# Minibinder variants against a Flammeovirgaceae HsdR N-terminal domain protein

The target is a type I restriction enzyme HsdR N-terminal domain-containing protein from Flammeovirgaceae.

Target sequence: MKLNLPPFDHKLQKREGKIYILDIIRKKYVLLFPEEWVRQHFIHFLLNEDYPKSLIQIEKGHQYNTLKRRTDLVAYSRNGKPFLLVECKAPHIKMNDAVLKQTMAYNQSYNAPFACVTNGVDHIFLSYNTTTKNYDRINQLPVFAKAL

Starting binder: EDDFNLTDEELMKKYAPYFNKEYGLEQLEEMKKVVKEKGLDISFDKAIEILKSLDPDNPEDKNKILKLAQKVMFYYPGLLLYEEDGVFDFKDLN

All structures and effects described here are computed rather than measured, and real binding may differ.

## 1. D3I/Y75L/Y76V

Together, D3I/Y75L/Y76V are predicted to impair binding severely. In the starting binder, loop residue Asp3 lies against the target's Tyr20, Val30 and Leu31 and hydrogen-bonds to the backbone of Tyr29 and Leu31. On the binder's helix 4, Tyr75 grazes target Gly17 and Tyr76 rests on target Pro34. The mutant cannot be placed reliably, and no single change can be blamed. The starting design remains the running best.

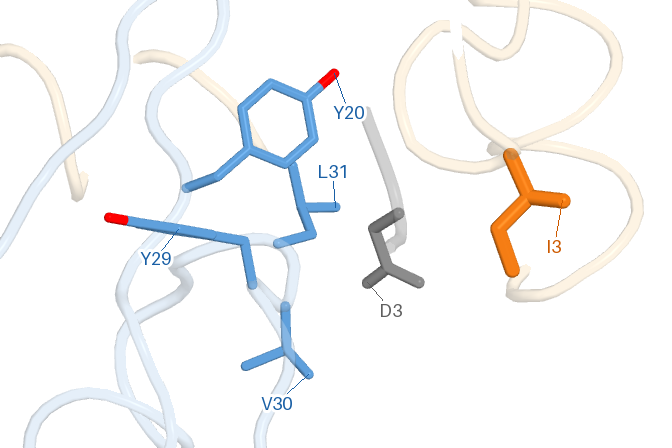
D3I overlaid on the earlier pose, with the old side chain gray, the new one orange and target Tyr20, Tyr29, Val30 and Leu31 blue. Here and below, any dashes link polar atoms that lie close in one sampled model; the discussion ignores those that don't recur across predictions.

## 2. Y76L

With Y76L, the modelled interaction gets much stronger. Leucine gives up the tyrosine's contact with target Pro34 and finds no lasting partner. Elsewhere, binder Glu30, Tyr75 and Leu81 gain packing against target Pro34, Gly17 and Met1, respectively. The smaller side chain may let its neighbors settle, though its own contacts do not explain the gain. This mutant becomes the running best.

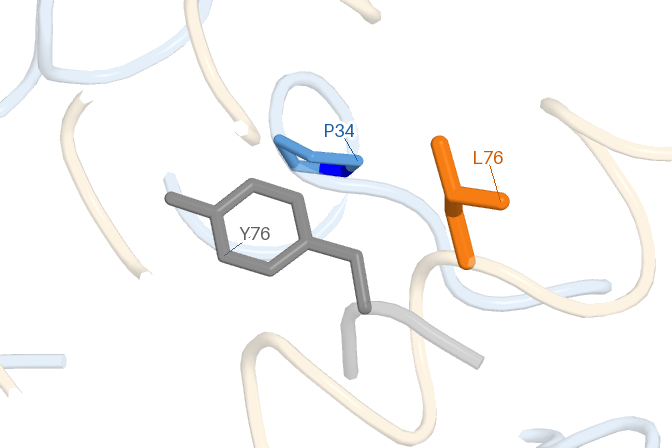
Y76L with target Pro34.

## 3. D85F

D85F is computed to be highly unfavorable. Asp85, on the binder's helix 4, has no persistent target contact, yet phenylalanine here leaves the binding mode uncertain. No lost contact accounts for this; the bulky ring may suit the position poorly. The change is dropped.

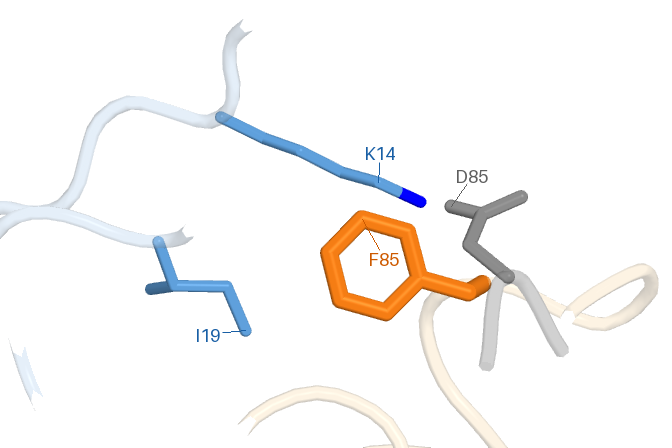
D85F overlaid on the earlier pose, with target Lys14 and Ile19.

## 4. L80T

L80T is predicted to destabilize the complex greatly. Leu80, on the binder's helix 4, packs against target Met1 and Pro34, whereas the threonine mutant has no dependable placement. Threonine is shorter, more polar and less suited to a helix, so it probably covers this nonpolar patch poorly. Leucine stays.

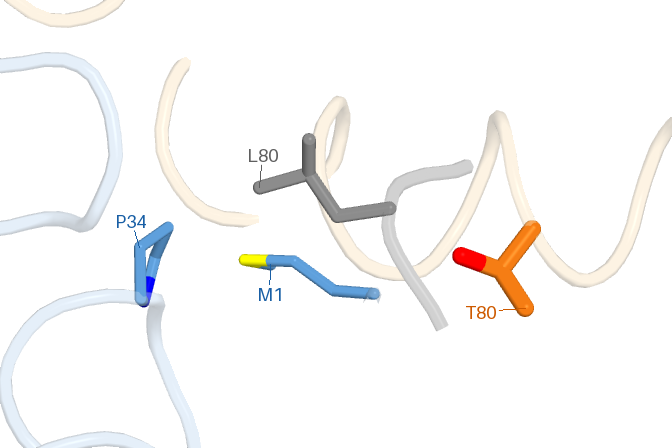
L80T overlaid on the earlier pose, with target Met1 and Pro34.

## 5. L80S

The modelled interaction gets far weaker with L80S. Serine offers even less surface to target Met1 and Pro34, and again no clear pose emerges. Both substitutions suggest that binder position 80 needs a sizable hydrophobic side chain. The running best is unchanged.

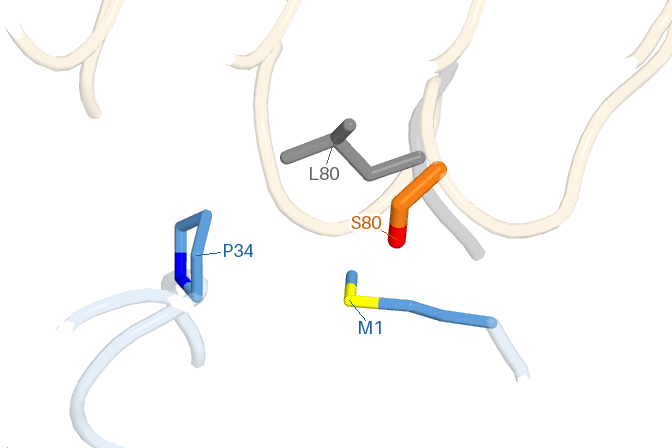
L80S overlaid on the earlier pose, with target Met1 and Pro34.

## 6. N20S

N20S is predicted to impair binding sharply. Asn20 sits in a binder loop without a regular target partner, so the contacts do not explain why the mutant's pose becomes doubtful. An effect on the loop's shape is one possibility. Asn20 is retained.

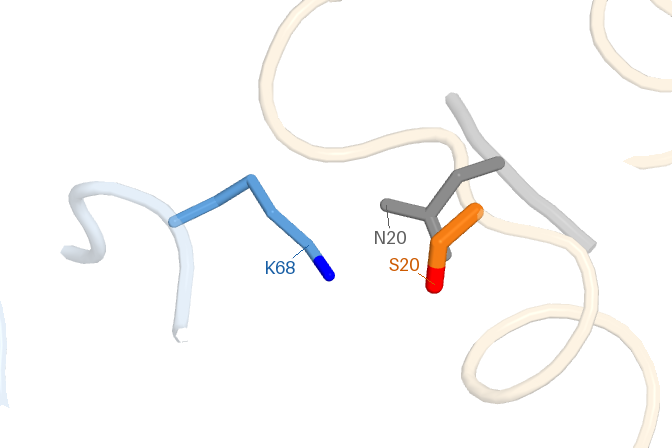
N20S overlaid on the earlier pose, with target Lys68.

## 7. D3E/F4Y/E37R

The combination D3E/F4Y/E37R is computed to be very unfavorable. Binder Asp3 hydrogen-bonds to the backbone of target Tyr29 and Leu31, while binder Phe4 nestles among target Gln13, Arg15, Tyr20 and Tyr29. Glu37, on the binder's helix 2, touches and hydrogen-bonds to target His92.

The changes lengthen one side chain, add a hydroxyl to another and reverse the charge of the third. Any of these could explain why the mutant lacks a credible pose, and none is kept.

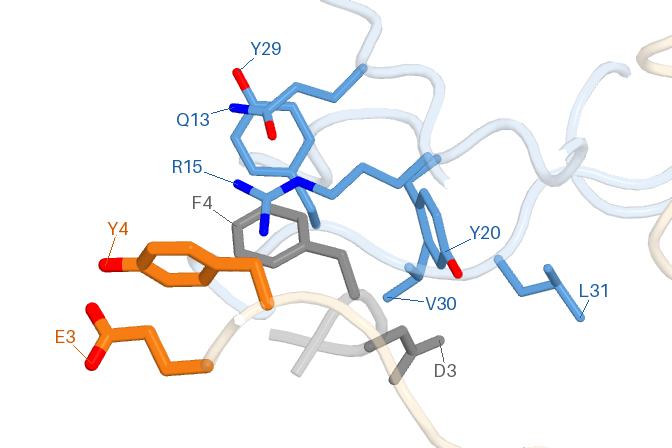
F4Y and D3E overlaid on the earlier pose, with target Gln13, Arg15, Tyr20, Tyr29, Val30 and Leu31.

## 8. F74E

F74E is predicted to destabilize the complex severely. From the binder's helix 4, Phe74 leans on target Lys18 and Leu31. Glutamate could in principle pair with the lysine, but no trustworthy arrangement appears. The site likely favors nonpolar packing against the leucine and the lysine's hydrocarbon stem. Phe74 stays.

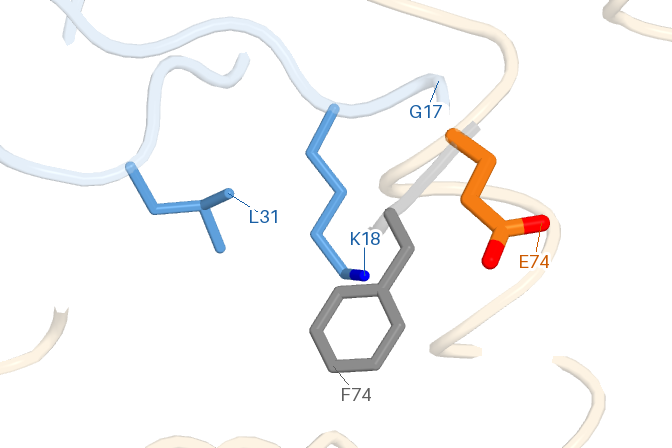
F74E overlaid on the earlier pose, with target Gly17, Lys18 and Leu31.

## 9. Y15F

Y15F makes the modelled interaction much weaker. Tyr15, on the binder's helix 1, packs against target Leu31 and Phe33 and hydrogen-bonds to the Leu31 backbone. Removing only its hydroxyl leaves the docking unresolved. That bond may matter in this pose, although the starting design docks without it. The change is discarded.

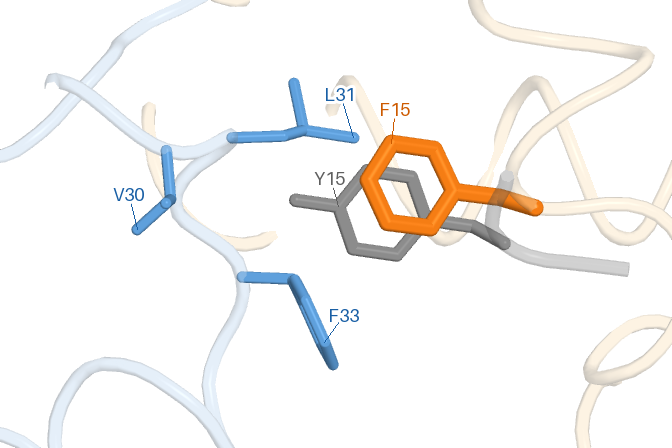
Y15F overlaid on the earlier pose, with target Val30, Leu31 and Phe33.

## 10. Y75E

A large loss of binding is predicted for Y75E. Binder Tyr75 lies over target Gly17, whose lack of a side chain lets a flat ring approach the backbone. The glutamate mutant has no well-defined pose, perhaps because it loses that cover and brings negative charge near target Glu16. Tyr75 is kept.

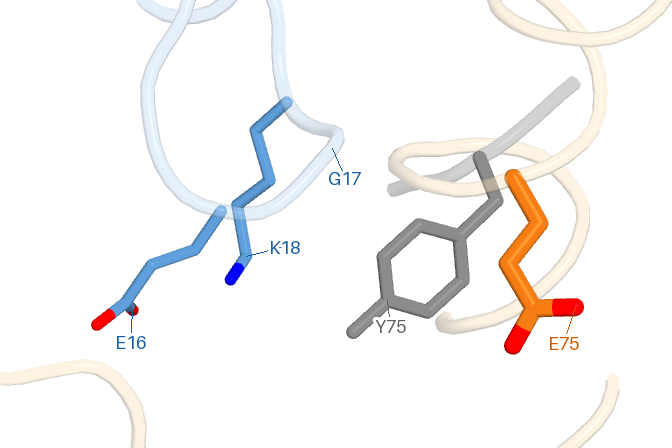
Y75E overlaid on the earlier pose, with target Glu16, Gly17 and Lys18.

## 11. N5F

N5F is computed to be strongly unfavorable. Asn5, in the binder's N-terminal loop, only brushes target Arg15. An aromatic ring can stack on arginine, but this mutant finds no convincing position on the target. So slight an original contact does little to explain the result, and the running best stands.

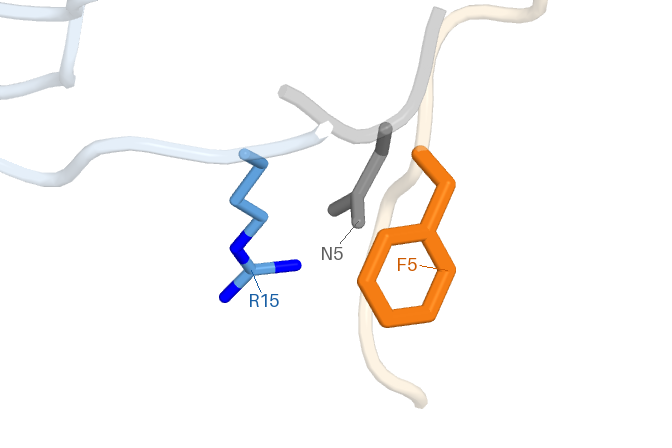
N5F overlaid on the earlier pose, with target Arg15.

## 12. F4Y/E26D/F74L

F4Y/E26D/F74L is predicted to destabilize the complex greatly. Binder Phe4 fills the site around target Tyr20 and Tyr29, Glu26 on helix 2 touches target Ile93, and Phe74 covers target Lys18 and Leu31. Each change is chemically modest, yet the resulting pose is unreliable. F4Y also appears in mutant 7, but it is never tested alone, so its share is unknown. All three are dropped.

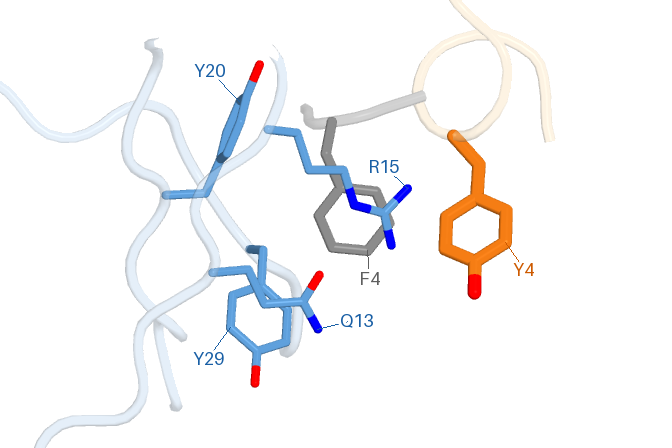
F4Y overlaid on the earlier pose, with target Gln13, Arg15, Tyr20 and Tyr29.

## 13. E37G

The modelled interaction gets weaker with E37G. Glycine loses the hydrogen bond and packing that binder Glu37 makes with target His92. Binder Lys33 also leaves His92, and binder Pro17 leaves target Arg69. Removing the side chain plausibly loosens this edge of the interface, and glycine may also make helix 2 more flexible. Glu37 remains.

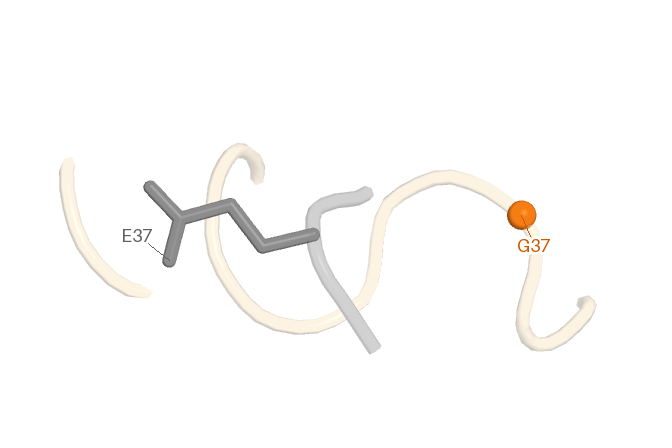
E37G, with the old binder overlaid on the new pose and no target residue near enough to draw.

## 14. D8S

D8S is predicted to impair binding considerably. Asp8, on the binder's helix 1, forms a salt bridge with target Lys18, which the neutral serine hardly reaches. The binder shifts: its Phe4 comes off target Tyr29, its Tyr15 loses the hydrogen bond to target Leu31, and its Lys14 moves away from the like-charged target Lys28. The salt bridge appears to help hold this whole region in register, and Asp8 is retained.

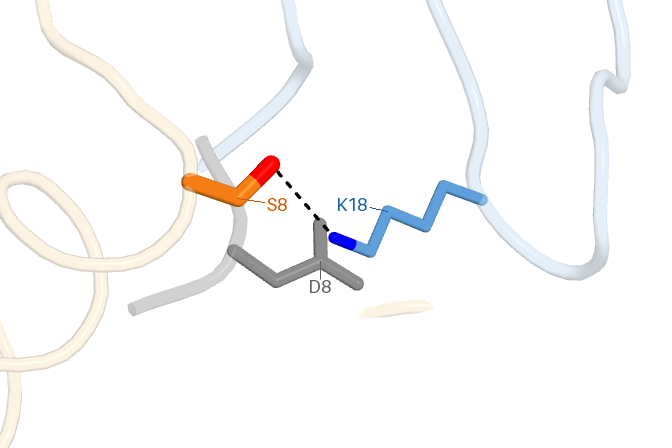
D8S with target Lys18, the old binder overlaid on the new pose.

## 15. L76Y/P77V/D85N

L76Y/P77V/D85N is predicted to stabilize the complex. All three changes lie on the binder's helix 4. Where Leu76 has no lasting partner, the restored tyrosine packs against target Pro34 and His92 and hydrogen-bonds to the His92 backbone. Val77 keeps the proline's contacts with target Leu32 and Phe33 and adds Pro34. Asn85 hydrogen-bonds to target His10, a contact the aspartate lacks.

The pose shifts, bringing binder Gln27, Met73 and Leu80 against target His92, Pro34 and Trp37, respectively. Binder Tyr15 loses its hydrogen bond to target Leu31, while binder Pro17 and Glu26 part from target Arg69 and Ile93.

Leucine outperforms tyrosine in mutant 2, so the preference at position 76 may depend on its neighbors. Replacing proline could let the helix seat differently, but the credit cannot be divided. This mutant becomes the running best.

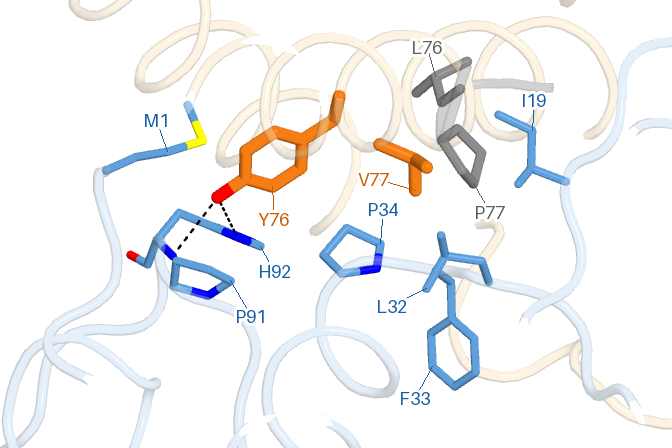
P77V and L76Y with target Met1, Ile19, Leu32, Phe33, Pro34, Pro91 and His92.

## 16. V77D

V77D is computed to be highly unfavorable. Binder Val77 sits against target Leu32, Phe33 and Pro34, and with aspartate the complex has no assured geometry. Both proline and valine fit here, which suggests that the trouble is burying a charge against hydrophobic residues. Val77 stays.

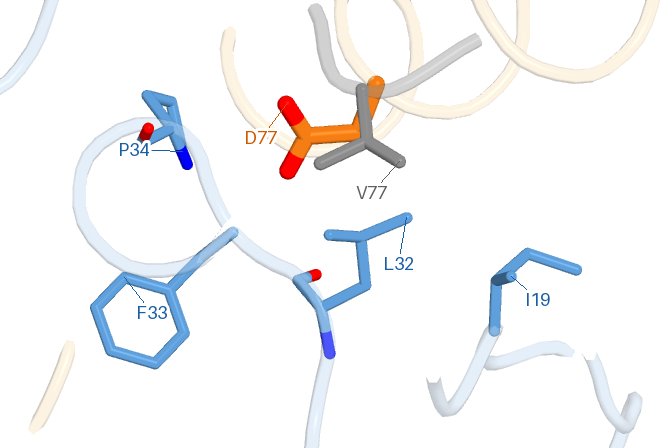
V77D with target Ile19, Leu32, Phe33 and Pro34.

## 17. N5Y/E83R/E84K

With N5Y/E83R/E84K, the modelled interaction gets far weaker. Binder Asn5 has no consistent partner. On helix 4, Glu83 touches target Met1 and hydrogen-bonds to the Lys2 backbone, while Glu84 packs against target Pro7, Trp37 and His41 and hydrogen-bonds to His41.

The mutant cannot be docked with any certainty. Reversing both charges probably disrupts those hydrogen bonds, but N5Y may contribute too, given the result with N5F. None of the changes is carried forward.

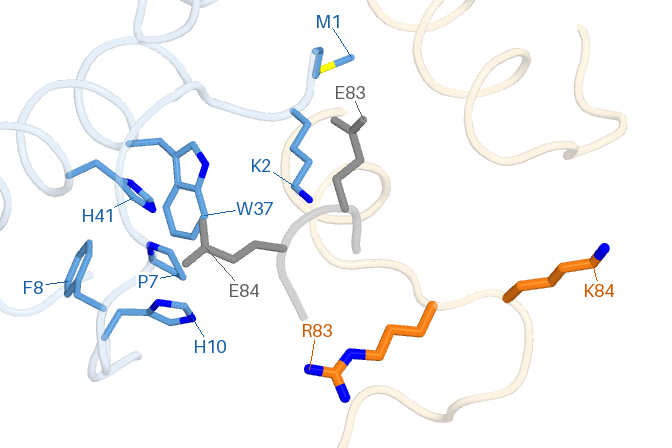
E84K and E83R overlaid on the earlier pose, with target Met1, Lys2, Pro7, Phe8, His10, Trp37 and His41.

## The best design

Mutant 15 is the best overall, with a confidently modelled interface and far stronger predicted binding than the start. Because position 76 returns to tyrosine, its net changes are P77V/D85N.

Final binder: EDDFNLTDEELMKKYAPYFNKEYGLEQLEEMKKVVKEKGLDISFDKAIEILKSLDPDNPEDKNKILKLAQKVMFYYVGLLLYEENGVFDFKDLN

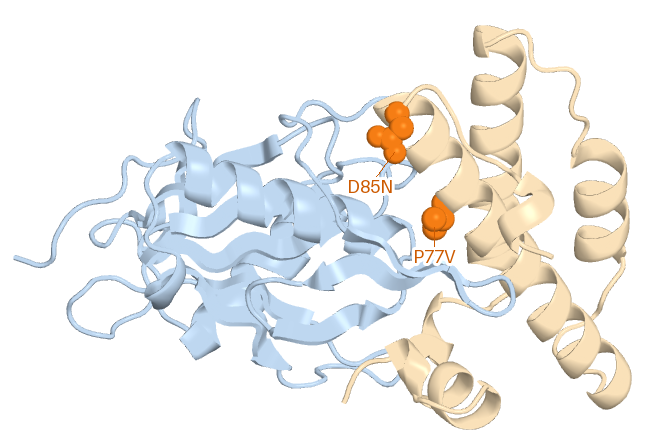
The final complex, with the target pale blue, the binder pale orange and side chains that differ from the start as orange spheres.

## What this target wants from a binder

The predictions favor a hydrophobic helix face over the target's Leu31, Leu32, Phe33, Pro34 and Trp37. Binder Phe74, a compact nonpolar residue at 77 and Leu80 supply it, alongside the untested Met73 and Leu81. Charge at 74 or 77 and small polar residues at 80 are best avoided. Tyrosine is preferred to glutamate at 75, while the choice of leucine or tyrosine at 76 seems to depend on context.

At the binder's N-terminal end, the predictions favor an acidic residue at 8 to pair with target Lys18, and tyrosine at 15 against target Leu31 and Phe33. Binder Asp3 and Phe4 grip the target's strands around Tyr20 and Tyr29, though neither is varied alone.

Around the rim, the best design uses hydrogen-bonding residues: binder Glu83, Glu84 and Asn85 meet the target's Lys2 backbone, His41 and His10. Reversing the two acidic charges looks risky. The predictions also disfavor phenylalanine at binder positions 5 and 85, serine at 20 and glycine at 37, so even positions with little or no target contact call for care.